# Reading a Nanobody's Interface with a Copper ATPase

The starting design is a 125-residue nanobody that lays its CDR3 loop along a strand of its target, with CDR1 reaching a nearby helix. The target is an archaeal putative copper-exporting P-type ATPase A, possibly just one domain of it.

Target sequence: MSKIKLTIEGMHCASCASNVERAVKKVRGVKDVTVSLMTNKCFVEMENADKEEIKKAVSKVGYKVVEVEE

Starting nanobody: QVQLVESGGGLVQAGGSLRLSCAASGRTDLIFAMGWFRQAPGKEREFVAAIRLLDGSTYYADSVKGRFTISRDNAKNTVYLQMNSLKPEDTAVYYCAAMVLVTSRLLREEYYAYWGQGTQVTVSS

The predicted pose of the binder on its target:
């Protein structure tokens, strides 16, 4: 089990954050997702997930990943 | 900022019912979920029920399943806790709380950023 933290621009309400959570959760290997509007962070618990697929999933729903931390 | 105001607490006989209300104001567009916690004298605060505001999914502590129902009125930014078949063990201060995180962990009180003042529920035997 590994964890990453994404910084995401463009989220302004609970619906925005929920869209990100749903999109990231669909990526293979993602086990749990928490999205904080207050800090603009997305916390991902994963097992054998591709970080680039996660970033792409966020982009596909209209938001921008500006930082990834392990 | 989010403010929460509870109402509806009181004294009731065992087997009776009460309905609690929690009205949210301020930046209610940030709220992902609302929930109820309770604290009996000398005990730690415990999860009672929660509802996700976007899809209406509900969550209950085992001790209240089948007796308590959480519901929402999104137009009023209000959640309700219908408490039926009340027992003396349900006696506590009931707190409304709001979560501005999107998470699957709705039972965890540390994830709720905003809290009401609490309303007393007393169930007499």
């Amino acid at each position: 089990m590994s964890k990453i933290k994404l910084t995401i621009e463009g989220m302004h309400c609970a619906s925005c954050a929920s869209n990100v959570e749903r999109a990231v959760k669909k990526v293979r290997g993602v086990k749990d997702v928490t999205v904080s509007l207050m800090t603009n962070k997305c916390f991902v618990e994963m097992e054998n997930a591709d970080k680039e697929e996660i970033k792409k999933a966020v982009s596909k729903v209209g938001y921008k990943v500006v930082e990834v931390e392990e | 900022q989010v403010q929460l105001v509870e109402s509806g607490g009181g004294l009731v006989q065992a087997g009776g019912s009460l309905r609690l209300s929690c009205a949210a104001s301020g930046r209610t567009d940030l709220i992902f979920a609302m929930g109820w916690f309770r604290q009996a004298p000398g005990k730690e605060r415990e999860f009672v029920a929660a509802i996700r505001l976007l899809d209406g999914s509900t969550y209950y502590a085992d001790s209240v399943k089948g007796r308590f129902t959480i519901s929402r009125d999104n137009a009023k930014n209000t959640v309700y806790l219908q408490m039926n078949s009340l027992k003396p063990e349900d006696t506590a201060v009931y707190y409304c709380a709001a979560m501005v995180l999107v998470t699957s962990r709705l039972l965890r009180e540390e994830y709720y950023a905003y809290w009401g003042q609490g309303t007393q529920v007393t169930v007499s035997s």

Numbering is sequential along each chain, not an antibody scheme. All structures and effects on binding here are model predictions, with no experiment behind them.

In CDR3, V100 lies against target M38, and L101 against target T34 and S36. V102 meets target helix residues A17, S18 and E21 while its backbone hydrogen-bonds to target V35. T103 and S104 hydrogen-bond to target T34 and D32 respectively, and R105 forms salt bridges with target D32 and E45. In CDR1, D29 shares a backbone hydrogen bond with target A14.

Mutations are always in the nanobody, made on the best design so far, the parent sequence.

## 1. L54F + R105K

Problem: L54, in CDR2, grazes target A14, S15 and S18, while R105 pairs with target D32 and E45. What do an aromatic ring and a different cation do?

Solution: This mutant is expected to be a stronger binder and becomes the parent sequence. F54 rests against target A14 and S15, but K105 bridges only to target D32, and T103 loses target T34. The contacts do not clearly explain the gain, and neither mutation can claim it alone.

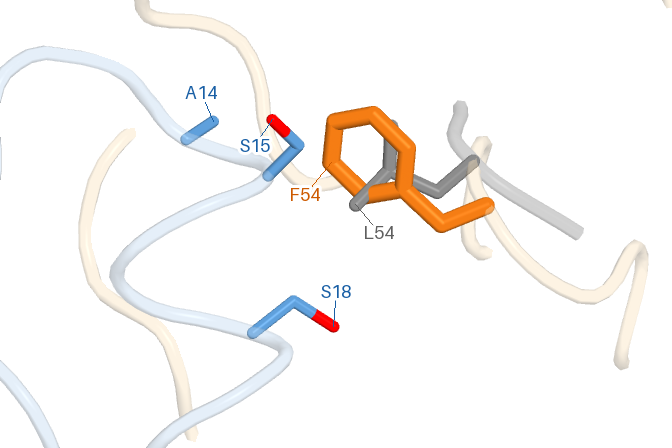
L54F near target A14, S15 and S18, with the old side chain gray, the new one orange and target residues blue. The close-ups each come from a single predicted structure, whose polar contacts are dashed; a bond that most other predictions lack is treated as absent in the text.

## 2. D29F + I31Y + F32I

Problem: D29 bonds to the backbone of target A14, which I31 and F32 brush; F32 also skims target S18. Can CDR1 take this hydrophobic reshuffle?

Solution: The mutations are predicted to diminish binding sharply, and no reliable complex emerges. The loop may change shape, but the cause cannot be isolated.

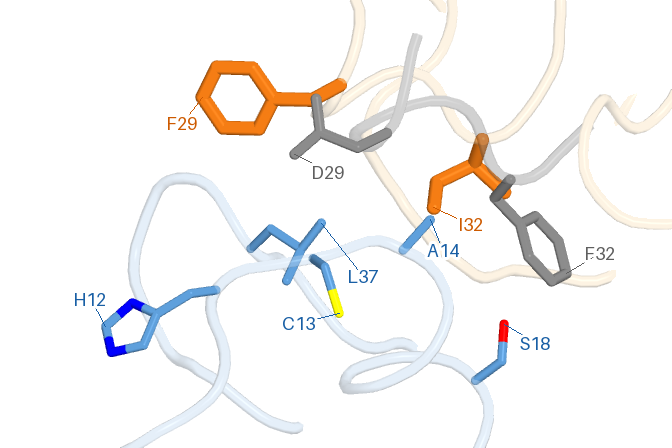
D29F and F32I beside target H12, C13, A14, S18 and L37.

## 3. D29E + L101F + V102D

Problem: D29 holds target A14, L101 lies over target T34 and S36, and V102 sits against the target's helix and V35. How does this trio fare?

Solution: It is far inferior by the score, with no dependable placement. One suspect is D102, which would bring a negative charge close to target E21.

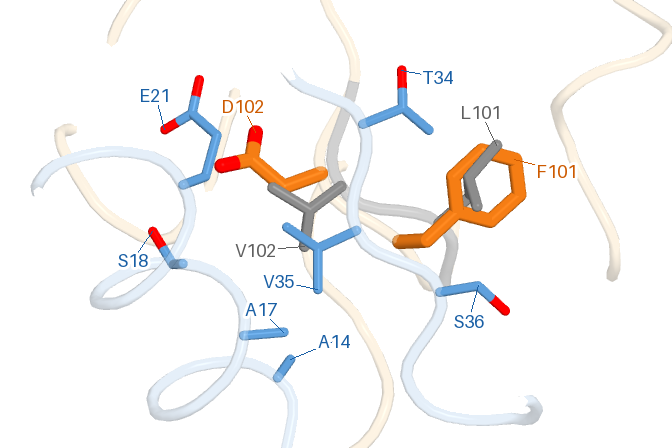
V102D and L101F laid onto the earlier design's pose, with target A17, S18, E21 and T34 to S36.

## 4. F32Y + V100P + L101T

Problem: F32 skims target A14 and S18, V100 has no consistent partner in this parent, and L101 covers target T34 and S36. What follows from these three mutations?

Solution: Together they are predicted to boost binding, and all are carried forward. P100 meets target M38 and makes a backbone hydrogen bond with target L37. T101 keeps target S36, while Y32 only brushes target A14. Elsewhere, R27 bonds to the backbone of target H12, D29 meets target C13, and T103 regains its bond to target T34. Rigid proline and strand-favoring threonine may preorganize CDR3, though neither is tested alone.

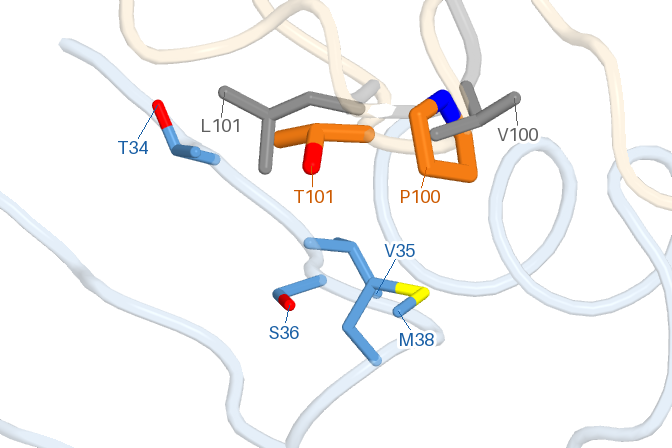
L101T and V100P along target T34, V35, S36 and M38.

## 5. V102P

Problem: V102 touches target A17, S18 and E21 and pairs with the backbone of target V35. Does proline suit this position?

Solution: A much weaker binder is expected, and its position on the target is uncertain. Proline lacks a backbone NH and restricts the chain, which probably disrupts the pairing.

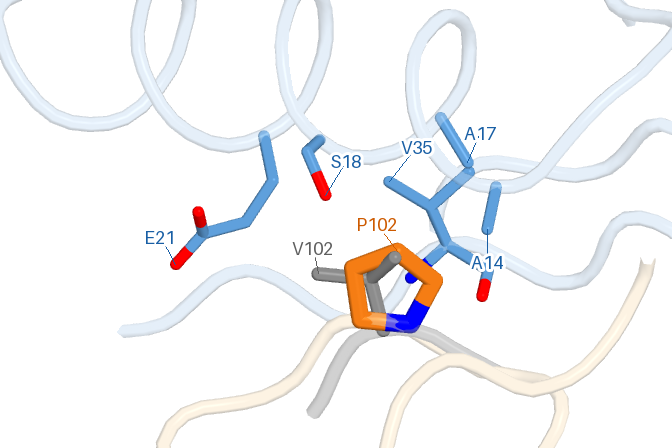
V102P among target A17, S18, E21 and V35.

## 6. L30F + I31M + Y111F

Problem: L30 lightly touches target H12, C13, A14 and L37, I31 grazes target A14, and Y111 in CDR3 leans on target T34. What do these conservative swaps do?

Solution: By the score, the mutant is greatly inferior. Without a trustworthy pose, crowding in CDR1 and the loss of tyrosine's hydroxyl are only guesses.

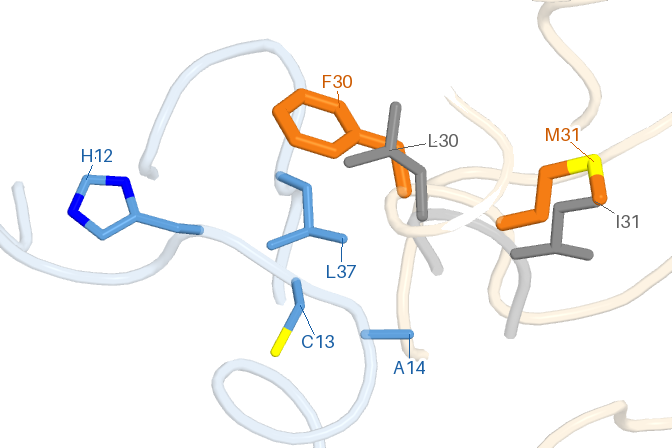
L30F and I31M near target H12, C13, A14 and L37.

## 7. L30A + T101I + S104N

Problem: L30 skims the target's H12 to A14 stretch and L37, T101 meets target S36, and S104 bonds to target D32. What if the first shrinks and the others grow?

Solution: Binding is predicted to diminish greatly. A30 grazes target A14 and L37, I101 keeps target S36, and A113 gains target M38. However, N104 merely brushes target K25 and D32, T103 and Y111 lose their bond and packing with target T34, and K105 loses a salt bridge the parent makes with target E45. This end of the interface seems to loosen.

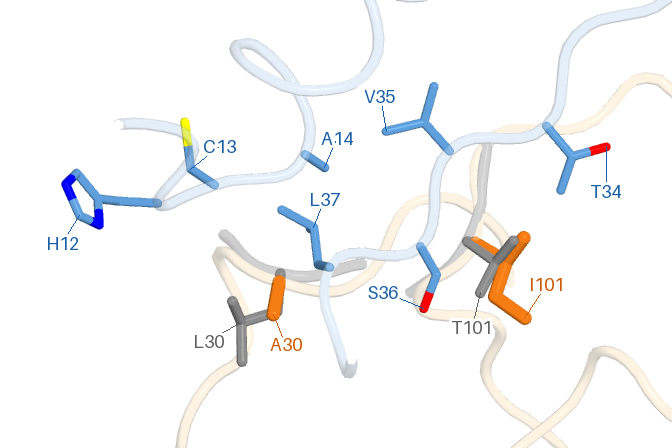
T101I and L30A with target H12 to A14 and T34 to L37.

## 8. L30Y + V102P + Y111S

Problem: L30 grazes the target near H12, V102 pairs with target V35, and Y111 rests on target T34. Do two companions change the effect of proline?

Solution: This too is expected to be a far weaker binder, with no convincing pose. V102P alone gives such an outcome, so little is learned about its companions.

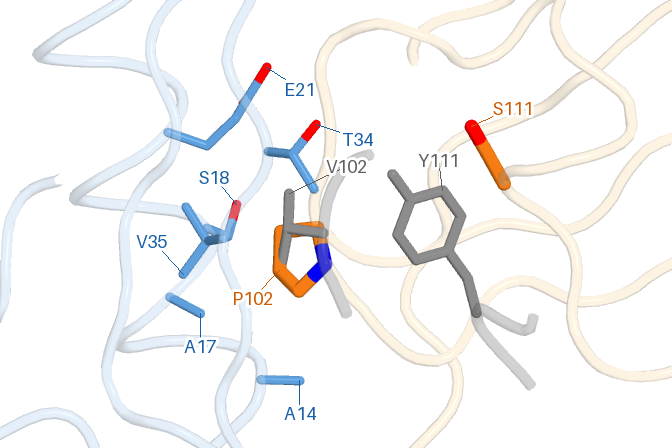
V102P and Y111S with target A17, S18, E21, T34 and V35.

## 9. P100I + V102L

Problem: P100 engages target L37 and M38, and V102 lies against the target helix. Is there room for larger aliphatic side chains?

Solution: The pair is predicted to diminish binding steeply, leaving the complex unresolved. Leucine may crowd the helix, or removing proline may relax the loop.

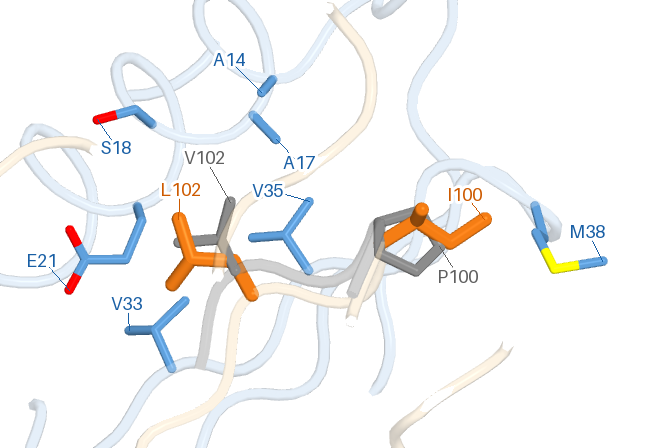
V102L and P100I near target A17, S18, E21, V35 and M38.

## 10. R27P + Y32R + Y111R

Problem: R27 bonds to the backbone of target H12, Y32 brushes target A14, and Y111 contacts target T34. What happens when one arginine goes and two arrive?

Solution: The result is far inferior by the score and cannot be placed reliably. Proline cannot donate R27's hydrogen bond, and the lost aromatic rings may also matter.

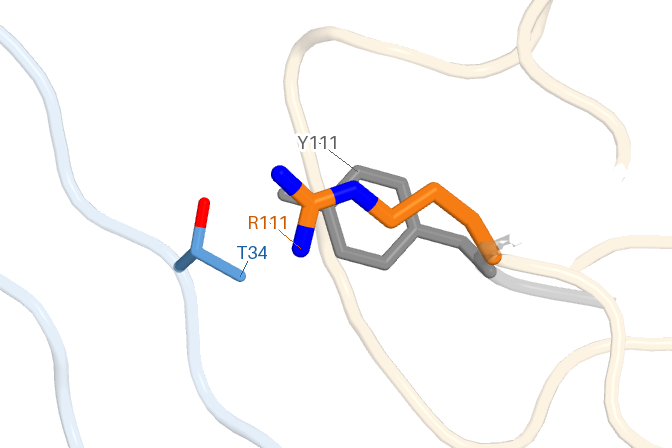
Y111R laid onto the earlier design's pose, beside target T34.

## 11. V102T

Problem: V102 nestles against target A17, S18 and E21. Can threonine, nearly identical in shape, stand in?

Solution: The model expects a much weaker binder and finds no convincing arrangement. A hydroxyl replaces a methyl, probably losing water here without gaining a hydrogen-bond partner.

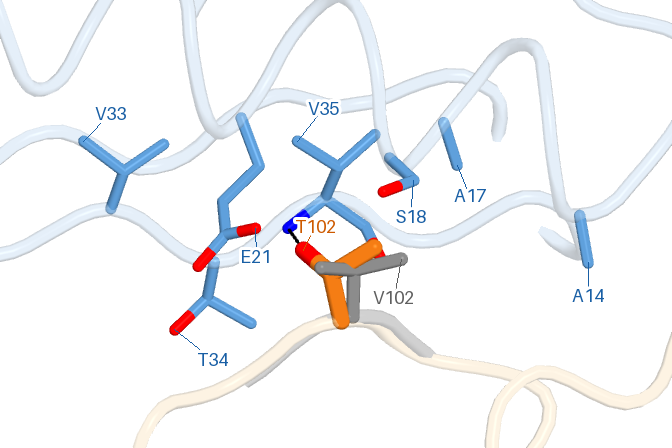
V102T among target A17, S18, E21 and V33 to V35.

## 12. F54V + T101L + L106Y

Problem: F54 contacts target A14 and S15, T101 meets target S36, and L106 has no regular partner. How does restoring L101 fare in this company?

Solution: Predicted binding diminishes sharply, and the pose becomes uncertain. Earlier designs dock with L101, so that residue is no obvious explanation by itself.

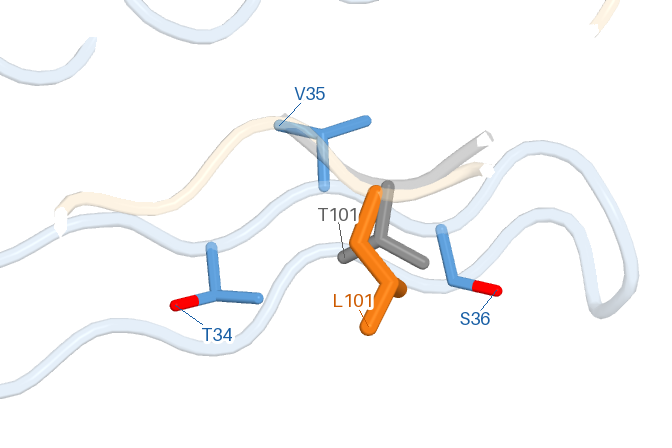
T101L beside target T34, V35 and S36.

## 13. L30R

Problem: L30 makes only glancing contact with target H12, C13, A14 and L37. What does a long hydrogen-bond donor bring?

Solution: Predicted binding is essentially unchanged, and the parent sequence stays. R30 bonds to the backbone of target H12 and L37 and lies against the latter. The cost of desolvating and ordering arginine may cancel those gains.

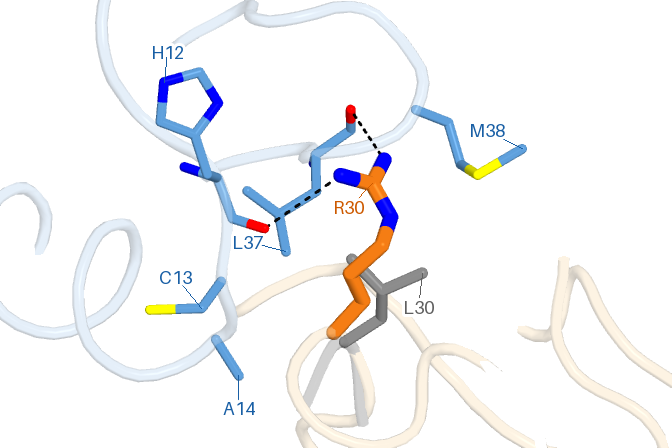
L30R with target H12, C13, A14, L37 and M38.

## 14. T103F

Problem: T103 both touches and hydrogen-bonds to target T34. Can a broad ring take over?

Solution: This mutation is predicted to diminish binding severely, with no credible pose. Phenylalanine removes the hydroxyl and adds bulk where a small polar group seems to fit.

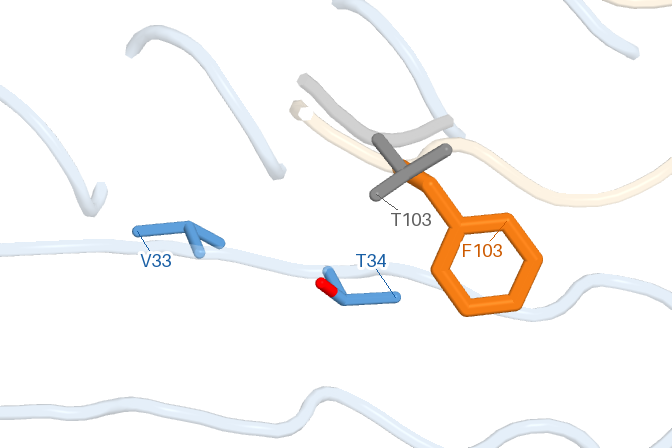
T103F beside target V33 and T34.

## 15. V102I

Problem: V102 meets target A17, S18 and E21 and bonds to target V35. Does one extra carbon matter?

Solution: The mutant is much inferior by the score. I102 keeps all those contacts, but P100 loses its backbone bond to target L37. The added bulk may nudge CDR3 out of alignment.

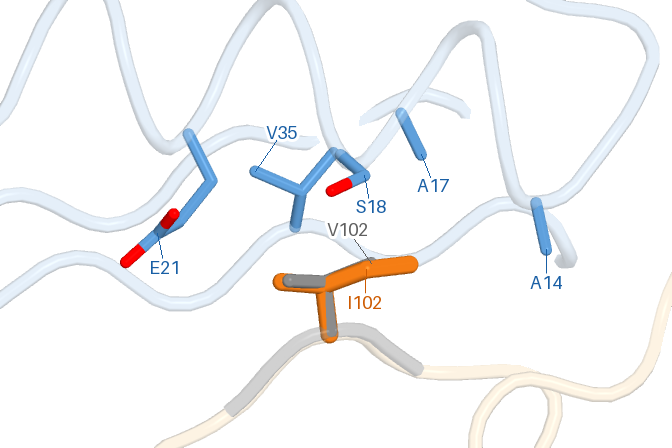
V102I among target A17, S18, E21 and V35.

## 16. Y32M + F54I + P100V

Problem: Y32 grazes target A14, F54 contacts target A14 and S15, and P100 engages target L37 and M38. What do three nonaromatic hydrophobic replacements do?

Solution: They are expected to make a far weaker binder. M32 contacts target A14 and L37, I54 keeps target A14, and T101 gains target T34 and V35. Yet V100 lacks the bond to target L37, and R27 and D29 lose their hold on target H12, C13 and A14. New packing apparently cannot repay the lost hydrogen bonds.

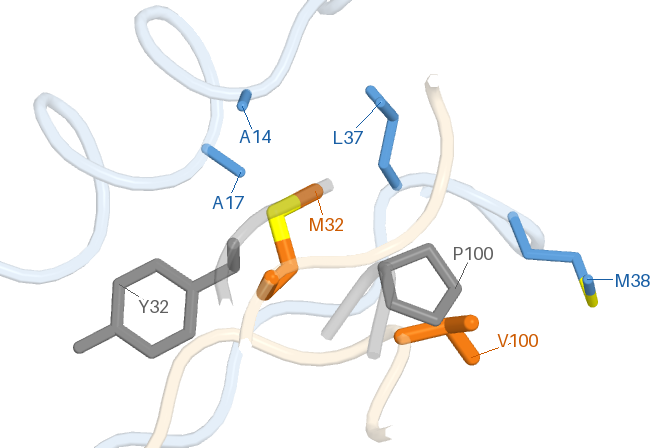
P100V and Y32M near target A14, A17, L37 and M38.

## 17. D29F + F54W + Y114S

Problem: D29 engages target C13 and A14, F54 meets target A14 and S15, and Y114 in CDR3 brushes target M38. What comes of redistributing aromatic bulk?

Solution: By the score, this mutant is far inferior, and its docking is unreliable. D29F also appears in mutant 2, which makes it a suspect without isolating it.

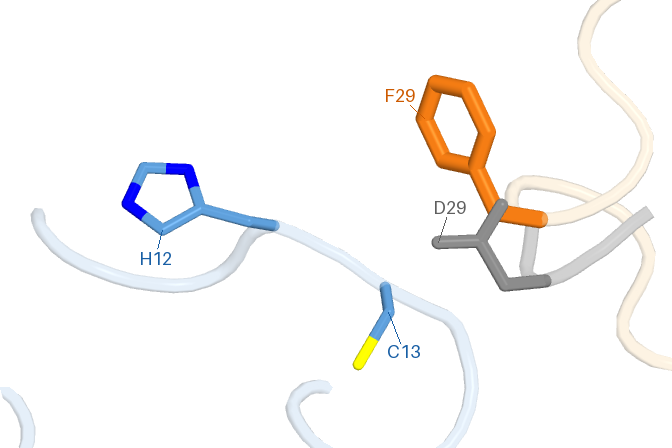
D29F beside target H12 and C13.

## 18. F54D

Problem: F54 rests against target A14 and S15. What if a small acid replaces the ring?

Solution: The mutation is predicted to boost binding and is kept. D54 only grazes target S18, so direct contacts do not explain the gain. This peripheral position may simply suit a solvent-friendly side chain.

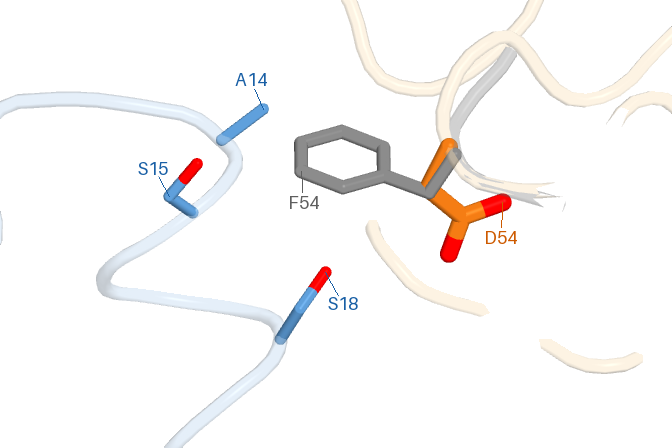
F54D near target A14, S15 and S18.

## What the predictions favor

The best design is mutant 18, carrying F32Y + L54D + V100P + L101T + R105K. It is expected to be a much stronger binder than the starting design, and its interface is modelled with confidence.

Final nanobody: QVQLVESGGGLVQAGGSLRLSCAASGRTDLIYAMGWFRQAPGKEREFVAAIRLDDGSTYYADSVKGRFTISRDNAKNTVYLQMNSLKPEDTAVYYCAAMPTVTSKLLREEYYAYWGQGTQVTVSS

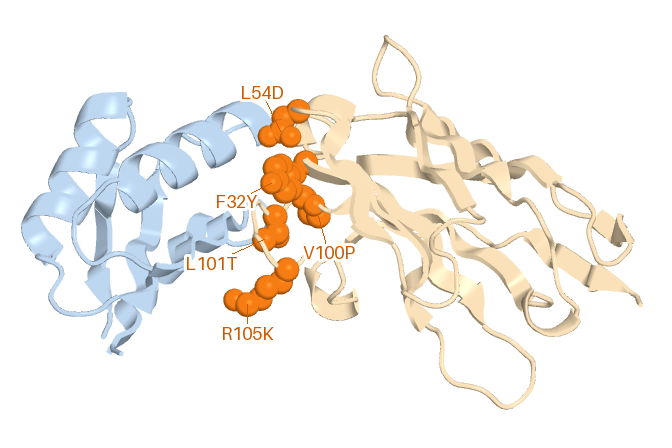
The final complex, with the target pale blue, the nanobody pale orange and side chains that differ from the start as orange spheres.

The predictions favor a CDR3 closely matched to the target's strand. V102, lying against the target helix and bonded to the backbone of target V35, needs to be small and nonpolar: proline, threonine and isoleucine each fare far worse alone. Position 103 favors a small hydrogen-bonding side chain opposite target T34.

Support for the rest comes from combined mutations and modelled contacts. Rigid P100 engages target L37 and M38, compact T101 meets target S36, S104 bonds to target D32, and cationic K105 pairs with target D32 and E45. Aromatic Y111 and Y114 cover target T34 and M38 respectively, while R27 and D29 hold the target's H12 to A14 stretch. At the edge, position 54 favors aspartate over phenylalanine, and position 30 tolerates arginine.

The predictions argue against added bulk or polarity at 102, a ring at 103, and trading the backbone hydrogen bonds of the interface for extra hydrophobic contact.